# Substitutions in a nanobody against a STAS domain

The target was a STAS domain-containing protein from Methylococcaceae.

Target sequence: MTTNVQCNEGICLLKLGNELTIYNVAEYKQQLETGWQQNQELHLDLSDVLEIDSAGVQLLLWLKKTAGSLKLVHHSKAVIEVFELLNLTAHFGDPIILTQ

Starting nanobody, numbered sequentially along its chain: QVQLQESGGGLVQPGGSLRLSCAASGFTLSSYVMYWVRQAPEKGLEWVSTIAAGDGDTYYKDSVKGRFTVSRDNAKNTLYLQMNSLKPEDAAQYYCATLRHGGRPEVYRGQGTQVTVSS

Predicted structure:
């Protein structure tokens, strides 16, 4: 098992890879459960996400429900499209930058 | 053949209750993350609720939390949305849905069922 969660002074960063789908959300959940504590702020970098499905969205919903402080940053085009299809941006509360 | 069919909508007064049903065929509901979404006139789709595959953990839009409950009956392969304390802003066409896996994301949904709230 490989963890990519990097924590420094109460802020943890995880940069997601190219897929956020049923094929890899369990691995991300395990990485988050072993590398992050709920009292820490979590920044989730979405810039490399090329594909997201229902399981991927459910992982983000799970994080929002369980994290004390969650920040979604650098939303990719694929993530933006899904967020627009379901009108999810307000639920998460993070700004989406459309410069890419 | 994958199919979703919503039912149970109708006209209720503010404060009333409705239970929506979504019958699925061609796949096992409990194996997929399922969504309730809604669409009011002249608006896009709006996420309402999610139920996870397997253990069935649930998630809700803030404005419906505590009023709506998503559930499923695995023996009937049917998804439900219990809606209590209905408000005029809840009036919409309601769909059960999942996102298409692979390629460009699209919402798979049925034809929907209409919920109307009027005094």
């Amino acid at each position: 098992m490989t963890t990519n969660v990097q924590c420094n002074e109460g802020i943890c960063l995880l940069k997601l890879g190219n897929e956020l789908t049923i094929y890899n959300v369990a691995e991300y959940k395990q990485q988050l459960e072993t590398g992050w504590q709920q009292n820490q702020e979590l920044h989730l970098d979405l810039s490399d996400v090329l594909e997201i499905d229902s399981a991927g969205v459910q992982l983000l919903l799970w994080l929002k429900k369980t994290a004390g402080s969650l920040k979604l940053v650098h939303h990719s085009k694929a993530v933006i499209e899904v967020f627009e299809l379901l009108n999810l941006t307000a639920h998460f509360g993070d700004p989406i930058i459309l410069t890419q | 053949q994958v199919q979703l069919q919503e039912s149970g909508g109708g006209l209720v007064q503010p404060g009333g209750s409705l239970r929506l049903s979504c019958a699925a065929s061609g796949f096992t509901l409990s194996s997929y993350v399922m969504y309730w979404v809604r669409q009011a006139p002249e608006k896009g789709l709006e996420w309402v609720s999610t139920i996870a595959a397997g253990d069935g953990d649930t998630y809700y839009k803030d404005s419906v939390k505590g009023r709506f409950t998503v559930s499923r009956d695995n023996a009937k392969n049917t998804l439900y949305l219990q809606m209590n304390s209905l408000k005029p802003e809840d009036a919409a066409q309601y769909y059960c849905a999942t996102l298409r896996h692979g390629g460009r994301p699209e919402v798979y949904r049925g034809q929907g069922t209409q919920v109307t709230v009027s005094s």

All structures and binding outcomes here were computed, and none was measured.

## 1. Y59F

Introduced into the starting binder, Y59F was a predicted setback. Tyr59 in CDR2 had lain against target Gln58, Leu61, Trp62 and Lys65, hydrogen-bonding to Gln58. Phenylalanine lacks the hydroxyl, which may have mattered in this background, but the variant could not be placed reliably. The starting design remained the baseline.

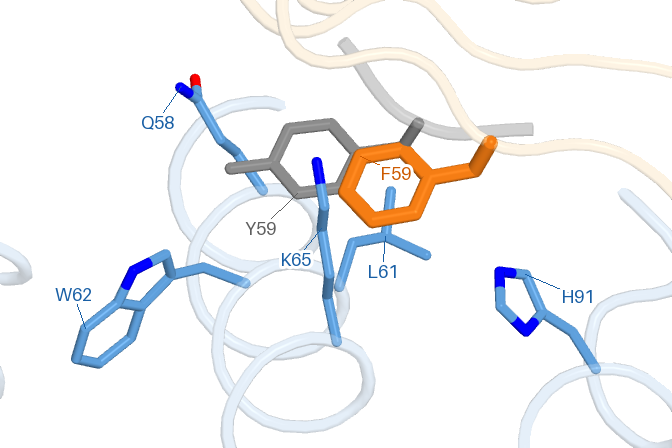
Y59F beside target Gln58, Leu61, Trp62 and Lys65, with the old side chain gray, the new one orange and target residues blue. In every panel, a dashed line is a polar contact in that particular model; the text counts only contacts that most of the models share.

## 2. V33P

Within the binder, V33P increased predicted affinity. Proline kept this CDR1 position's contacts with target Ser54 and Gln58 and added Ala55, while binder Tyr35 gained a hydrogen bond to the target's Gln58 backbone. The rigid ring may have steadied the loop against the helix. V33P joined the baseline.

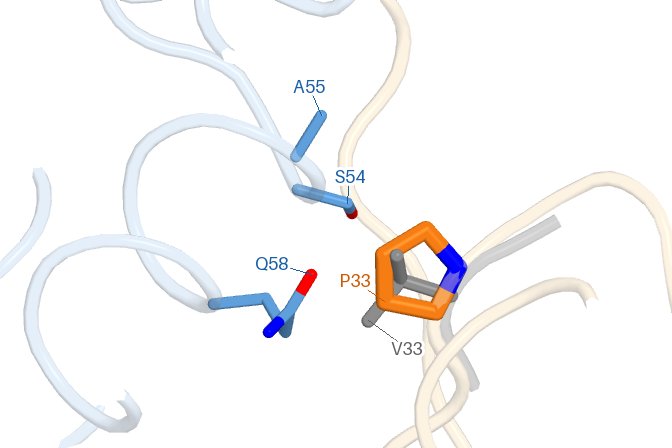
V33P beside target Ser54, Ala55 and Gln58.

## 3. T58K+L99D+G102L

With T58K+L99D+G102L, the binder was expected to bind far worse, and no dependable complex emerged. Thr58 in CDR2 and Gly102 in CDR3 had bonded through their backbones to target Lys65 and Glu51, respectively. Leu99 in CDR3 had touched target Val82 and Leu86, greasy neighbors that probably disfavored aspartate, though no substitution was isolated.

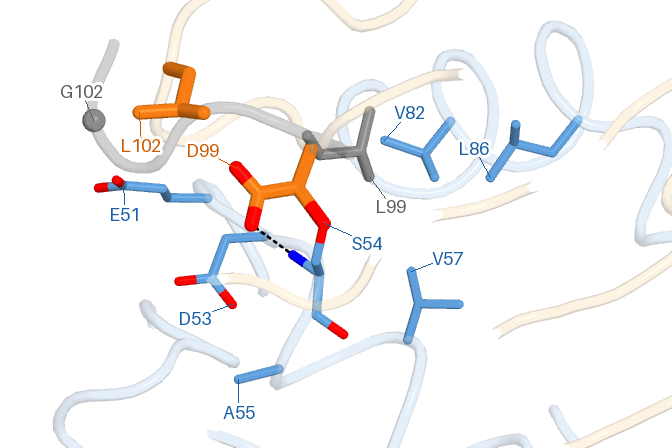
L99D+G102L with target Glu51, Ser54, Val82 and Leu86.

## 4. P105V

Introduced into CDR3, P105V was a predicted improvement. Proline had touched target Val82, whereas valine met Glu81 and Leu85. Framework Leu45 and Trp47 gained contacts with target Leu85 and Leu86, respectively, while binder His101 left target Thr21 and Tyr23. Removing proline's constraint may have let the loop resettle. P105V was carried forward.

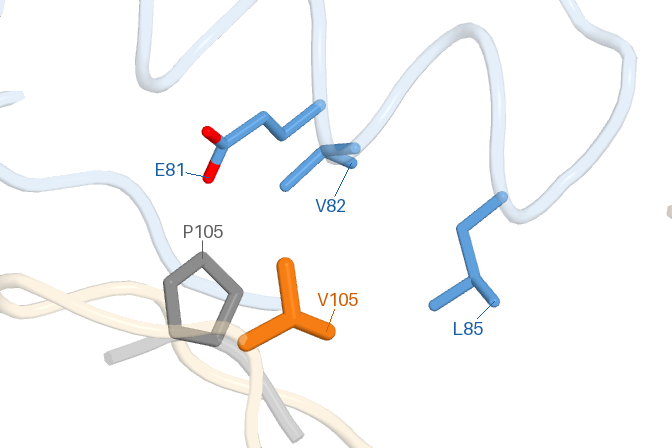
P105V beside target Glu81, Val82 and Leu85.

## 5. Y59V+H101V+G102Y

The Y59V+H101V+G102Y change sharply decreased computed affinity. Val59 retained only target Leu61. His101 had hydrogen-bonded to target Ile52 and Glu81, but Val101 held no lasting contact, and Tyr102, like glycine, merely grazed target Glu51. Lost aromatic packing and lost hydrogen bonds probably both contributed.

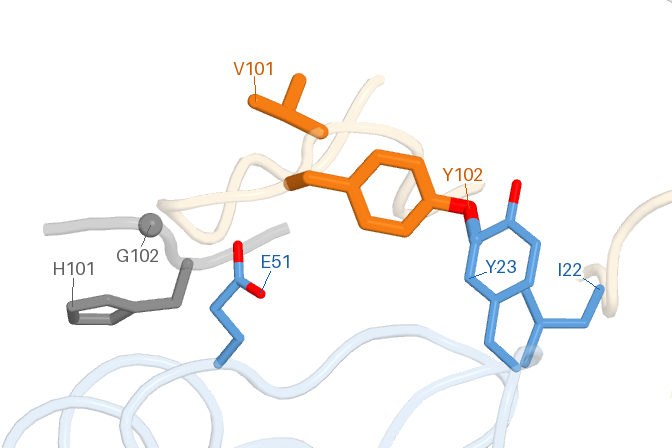
H101V+G102Y near target Ile22, Tyr23 and Glu51, with the old binder laid onto the new pose.

## 6. T58Y+L99N+H101Y

Once T58Y+L99N+H101Y was made, the binder was predicted to bind far worse. The original residues had hydrogen-bonded to target Lys65, Ser54, Ile52 and Glu81. Asparagine may have been too polar beside target Val82 and Leu86, or tyrosine too bulky at binder position 101, but no trustworthy structure showed the cause.

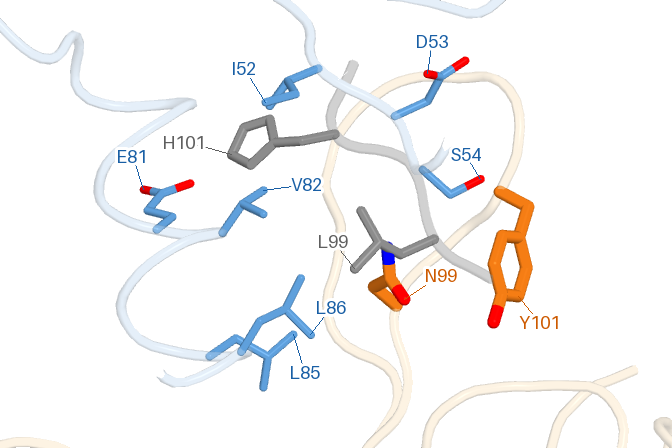
L99N+H101Y with target Ile52, Ser54, Glu81 and Leu86.

## 7. Y59S

Introduced into the baseline, Y59S was a large predicted setback and left the binding geometry uncertain. Serine keeps a hydroxyl but cannot span target Gln58, Leu61, Trp62 and Lys65 as tyrosine had, suggesting that this surface needed a broad ring.

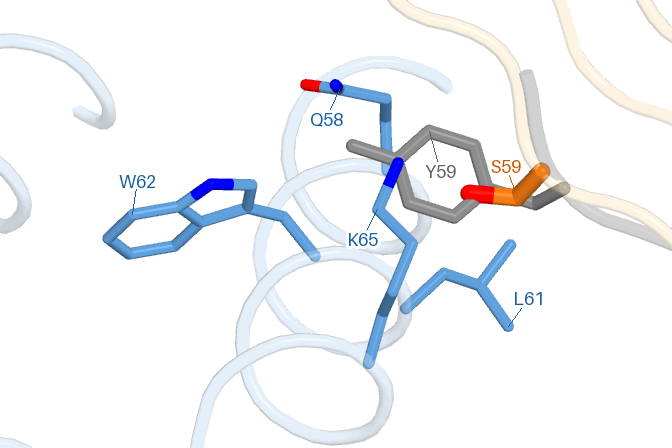
Y59S beside target Gln58, Leu61, Trp62 and Lys65.

## 8. Y35S

Within CDR1, Y35S decreased predicted affinity. Tyr35 had rested on target Ser54 and Val57 and hydrogen-bonded to the backbones of Ser54 and Gln58. Serine, apparently too short, made no persistent contact. Binder His101 also lost its backbone bond to target Ile52, so the disturbance reached CDR3.

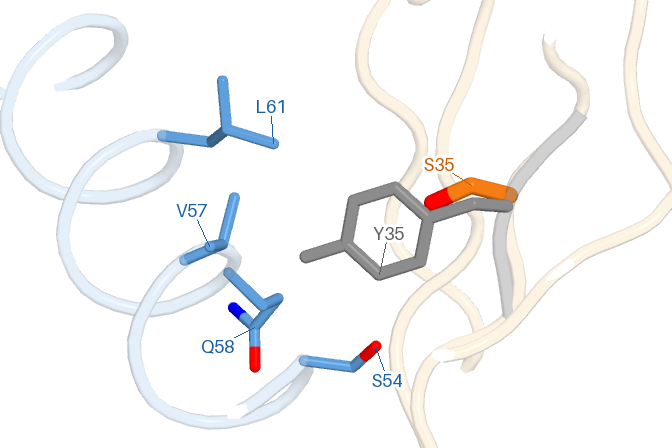
Y35S beside target Ser54, Val57, Gln58 and Leu61.

## 9. H101F

With H101F, the binder was expected to bind much worse. Histidine had touched target Ala78, Glu81 and Val82, bonding to Glu81 and the Ile52 backbone. Phenylalanine only leaned on target Ile52, and some framework packing disappeared. A larger ring without hydrogen-bonding atoms seemed ill-suited to this site.

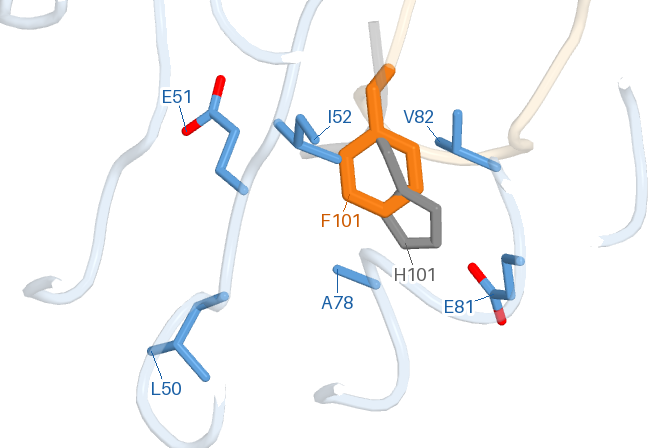
H101F with target Ile52, Ala78, Glu81 and Val82.

## 10. L29I+H101I+V105G

Introduced together, L29I+H101I+V105G was a major predicted setback. Position 29 in CDR1 had no stable target contact before or after. Ile101 traded histidine's hydrogen bonds for packing against target Asp53, and Gly105 gave up target Glu81 and Leu85. The CDR3 substitutions were therefore the likelier causes.

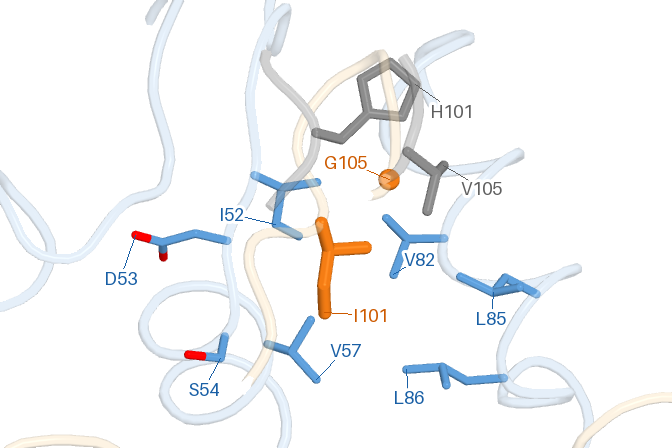
H101I+V105G with target Ile52, Asp53, Val82 and Leu85.

## 11. Y59F+L99V+H101N

The Y59F+L99V+H101N change increased predicted affinity. Phe59 kept tyrosine's packing without the bond to target Gln58. Val99 retained backbone bonds to target Ser54 and contact with Leu86. Asn101 preserved the bonds to target Ile52 and Glu81 and added one to the Ala78 backbone.

Smaller side chains may have seated CDR3 better, although this variant alone could not assign credit. All three entered the baseline, including Y59F, which had been unfavorable by itself in the starting design.

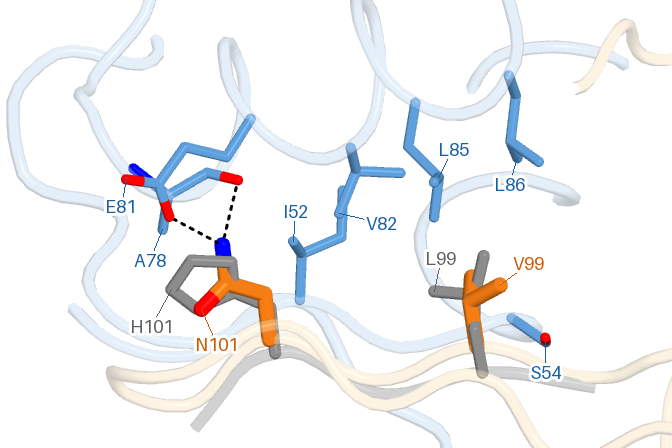
L99V+H101N with target Ile52, Ser54, Ala78, Glu81 and Leu86.

## 12. V99L

When V99L was made, the binder was predicted to bind far worse. Leucine touched more of the target, adding packing against Asp53, Ser54 and Val57, but lost the backbone-to-backbone bond with Ser54. Binder Arg100 also lost its salt bridge to target Glu51. This reversion isolated valine's value in this background, where extra bulk probably shifted the loop.

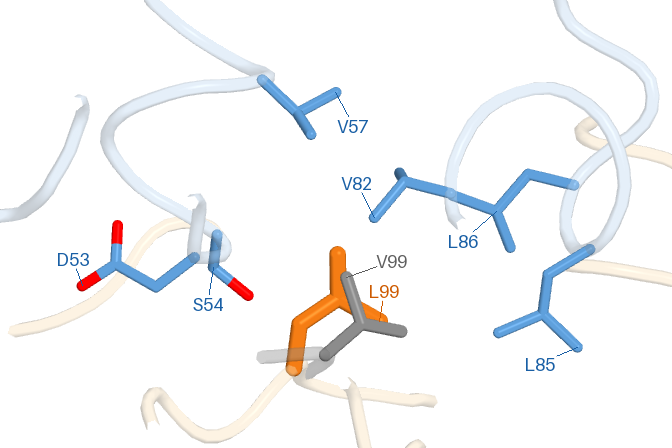
V99L beside target Asp53, Ser54, Val57 and Leu86.

## 13. V99H

Introduced into this binder, V99H was a severe predicted setback, with no convincing placement on the target. Valine had touched target Leu86 while its backbone bonded to Ser54. Histidine was plausibly too large and polar for that arrangement.

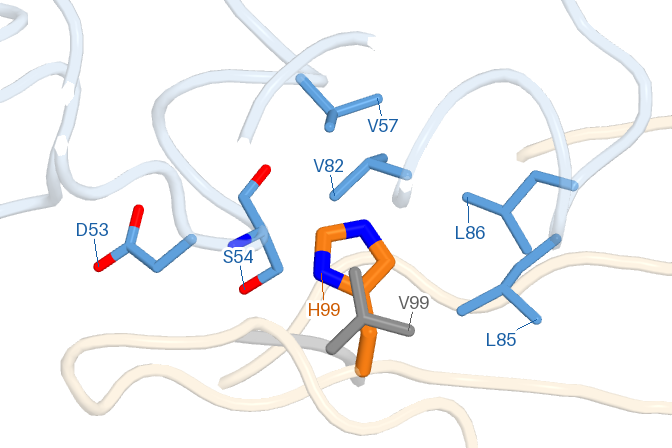
V99H beside target Ser54, Val82 and Leu86.

## 14. P33V+V99L+N101P

Within the binder, P33V+V99L+N101P greatly decreased computed affinity, and the new contacts could not be established. It removed Pro33, which had touched target Ala55 and Gln58, and repeated the unfavorable leucine. Proline at 101 also lacks a backbone NH and a polar side chain, probably disrupting the bonds to target Ile52, Ala78 and Glu81.

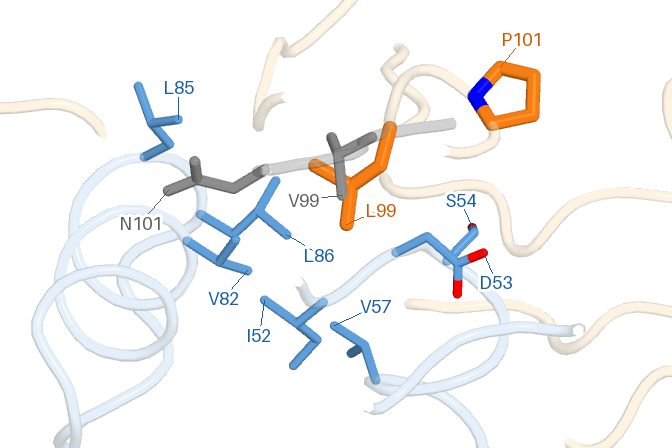
V99L+N101P with target Ile52, Ser54, Val82 and Leu86.

## 15. S31W

With S31W, the binder was expected to bind much worse. Ser31 in CDR1 had only brushed target Ile22, and the variant yielded no reliable complex. The contacts did not explain so large a loss.

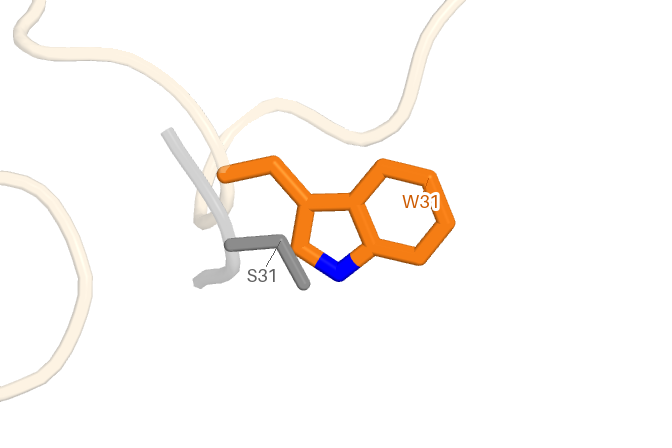
S31W, with no target residue close enough to be drawn.

## 16. V99T

Introduced into the baseline, V99T was a large predicted setback. Threonine resembles valine in shape but replaces a methyl with a hydroxyl. Polarity beside target Leu86 may have been the problem, although the modelled complex was too uncertain to confirm it.

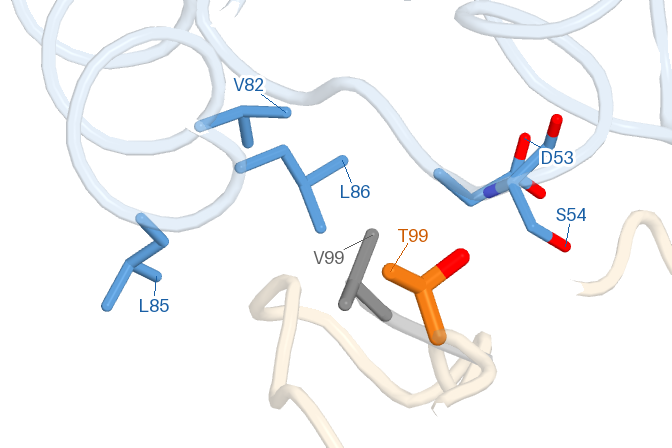
V99T beside target Ser54, Val82 and Leu86.

## The final design and the target's preferences

The best design was variant 11, carrying V33P+Y59F+L99V+H101N+P105V. It was predicted to bind far better than the start, with a confidently modelled interface.

Final sequence: QVQLQESGGGLVQPGGSLRLSCAASGFTLSSYPMYWVRQAPEKGLEWVSTIAAGDGDTFYKDSVKGRFTVSRDNAKNTLYLQMNSLKPEDAAQYYCATVRNGGRVEVYRGQGTQVTVSS

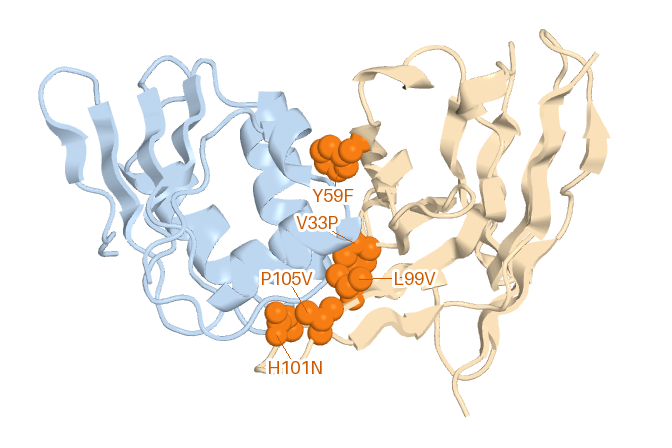
The final complex, with the target pale blue, the binder pale orange and side chains that differ from the start as orange spheres.

Along the target helix from Ser54 to Lys65, the predictions favored rings on the binder: proline at 33, a tyrosine at 35 long enough to bond to the helix backbone, and an aromatic side chain at 59. Binder Asp57 paired with target Lys65, while framework Leu45 and Trp47 covered the hydrophobic patch of target Leu85, Leu86 and Leu88, though these binder positions were never varied.

In CDR3, the predictions favored compact, nonpolar valine at 99 with its backbone bonded to target Ser54, alongside Arg100 paired with target Glu51. Position 101 suited a modestly sized hydrogen-bonding residue such as asparagine, bridging target Ile52, Ala78 and Glu81, and position 105 suited valine over proline.

The predictions argued against short side chains at binder positions 35 and 59, polarity or added bulk at 99, hydrophobic residues at 101, and tryptophan at 31. Overall, they appeared to favor side chains that packed against the target while leaving the CDR3 backbone hydrogen bonds intact.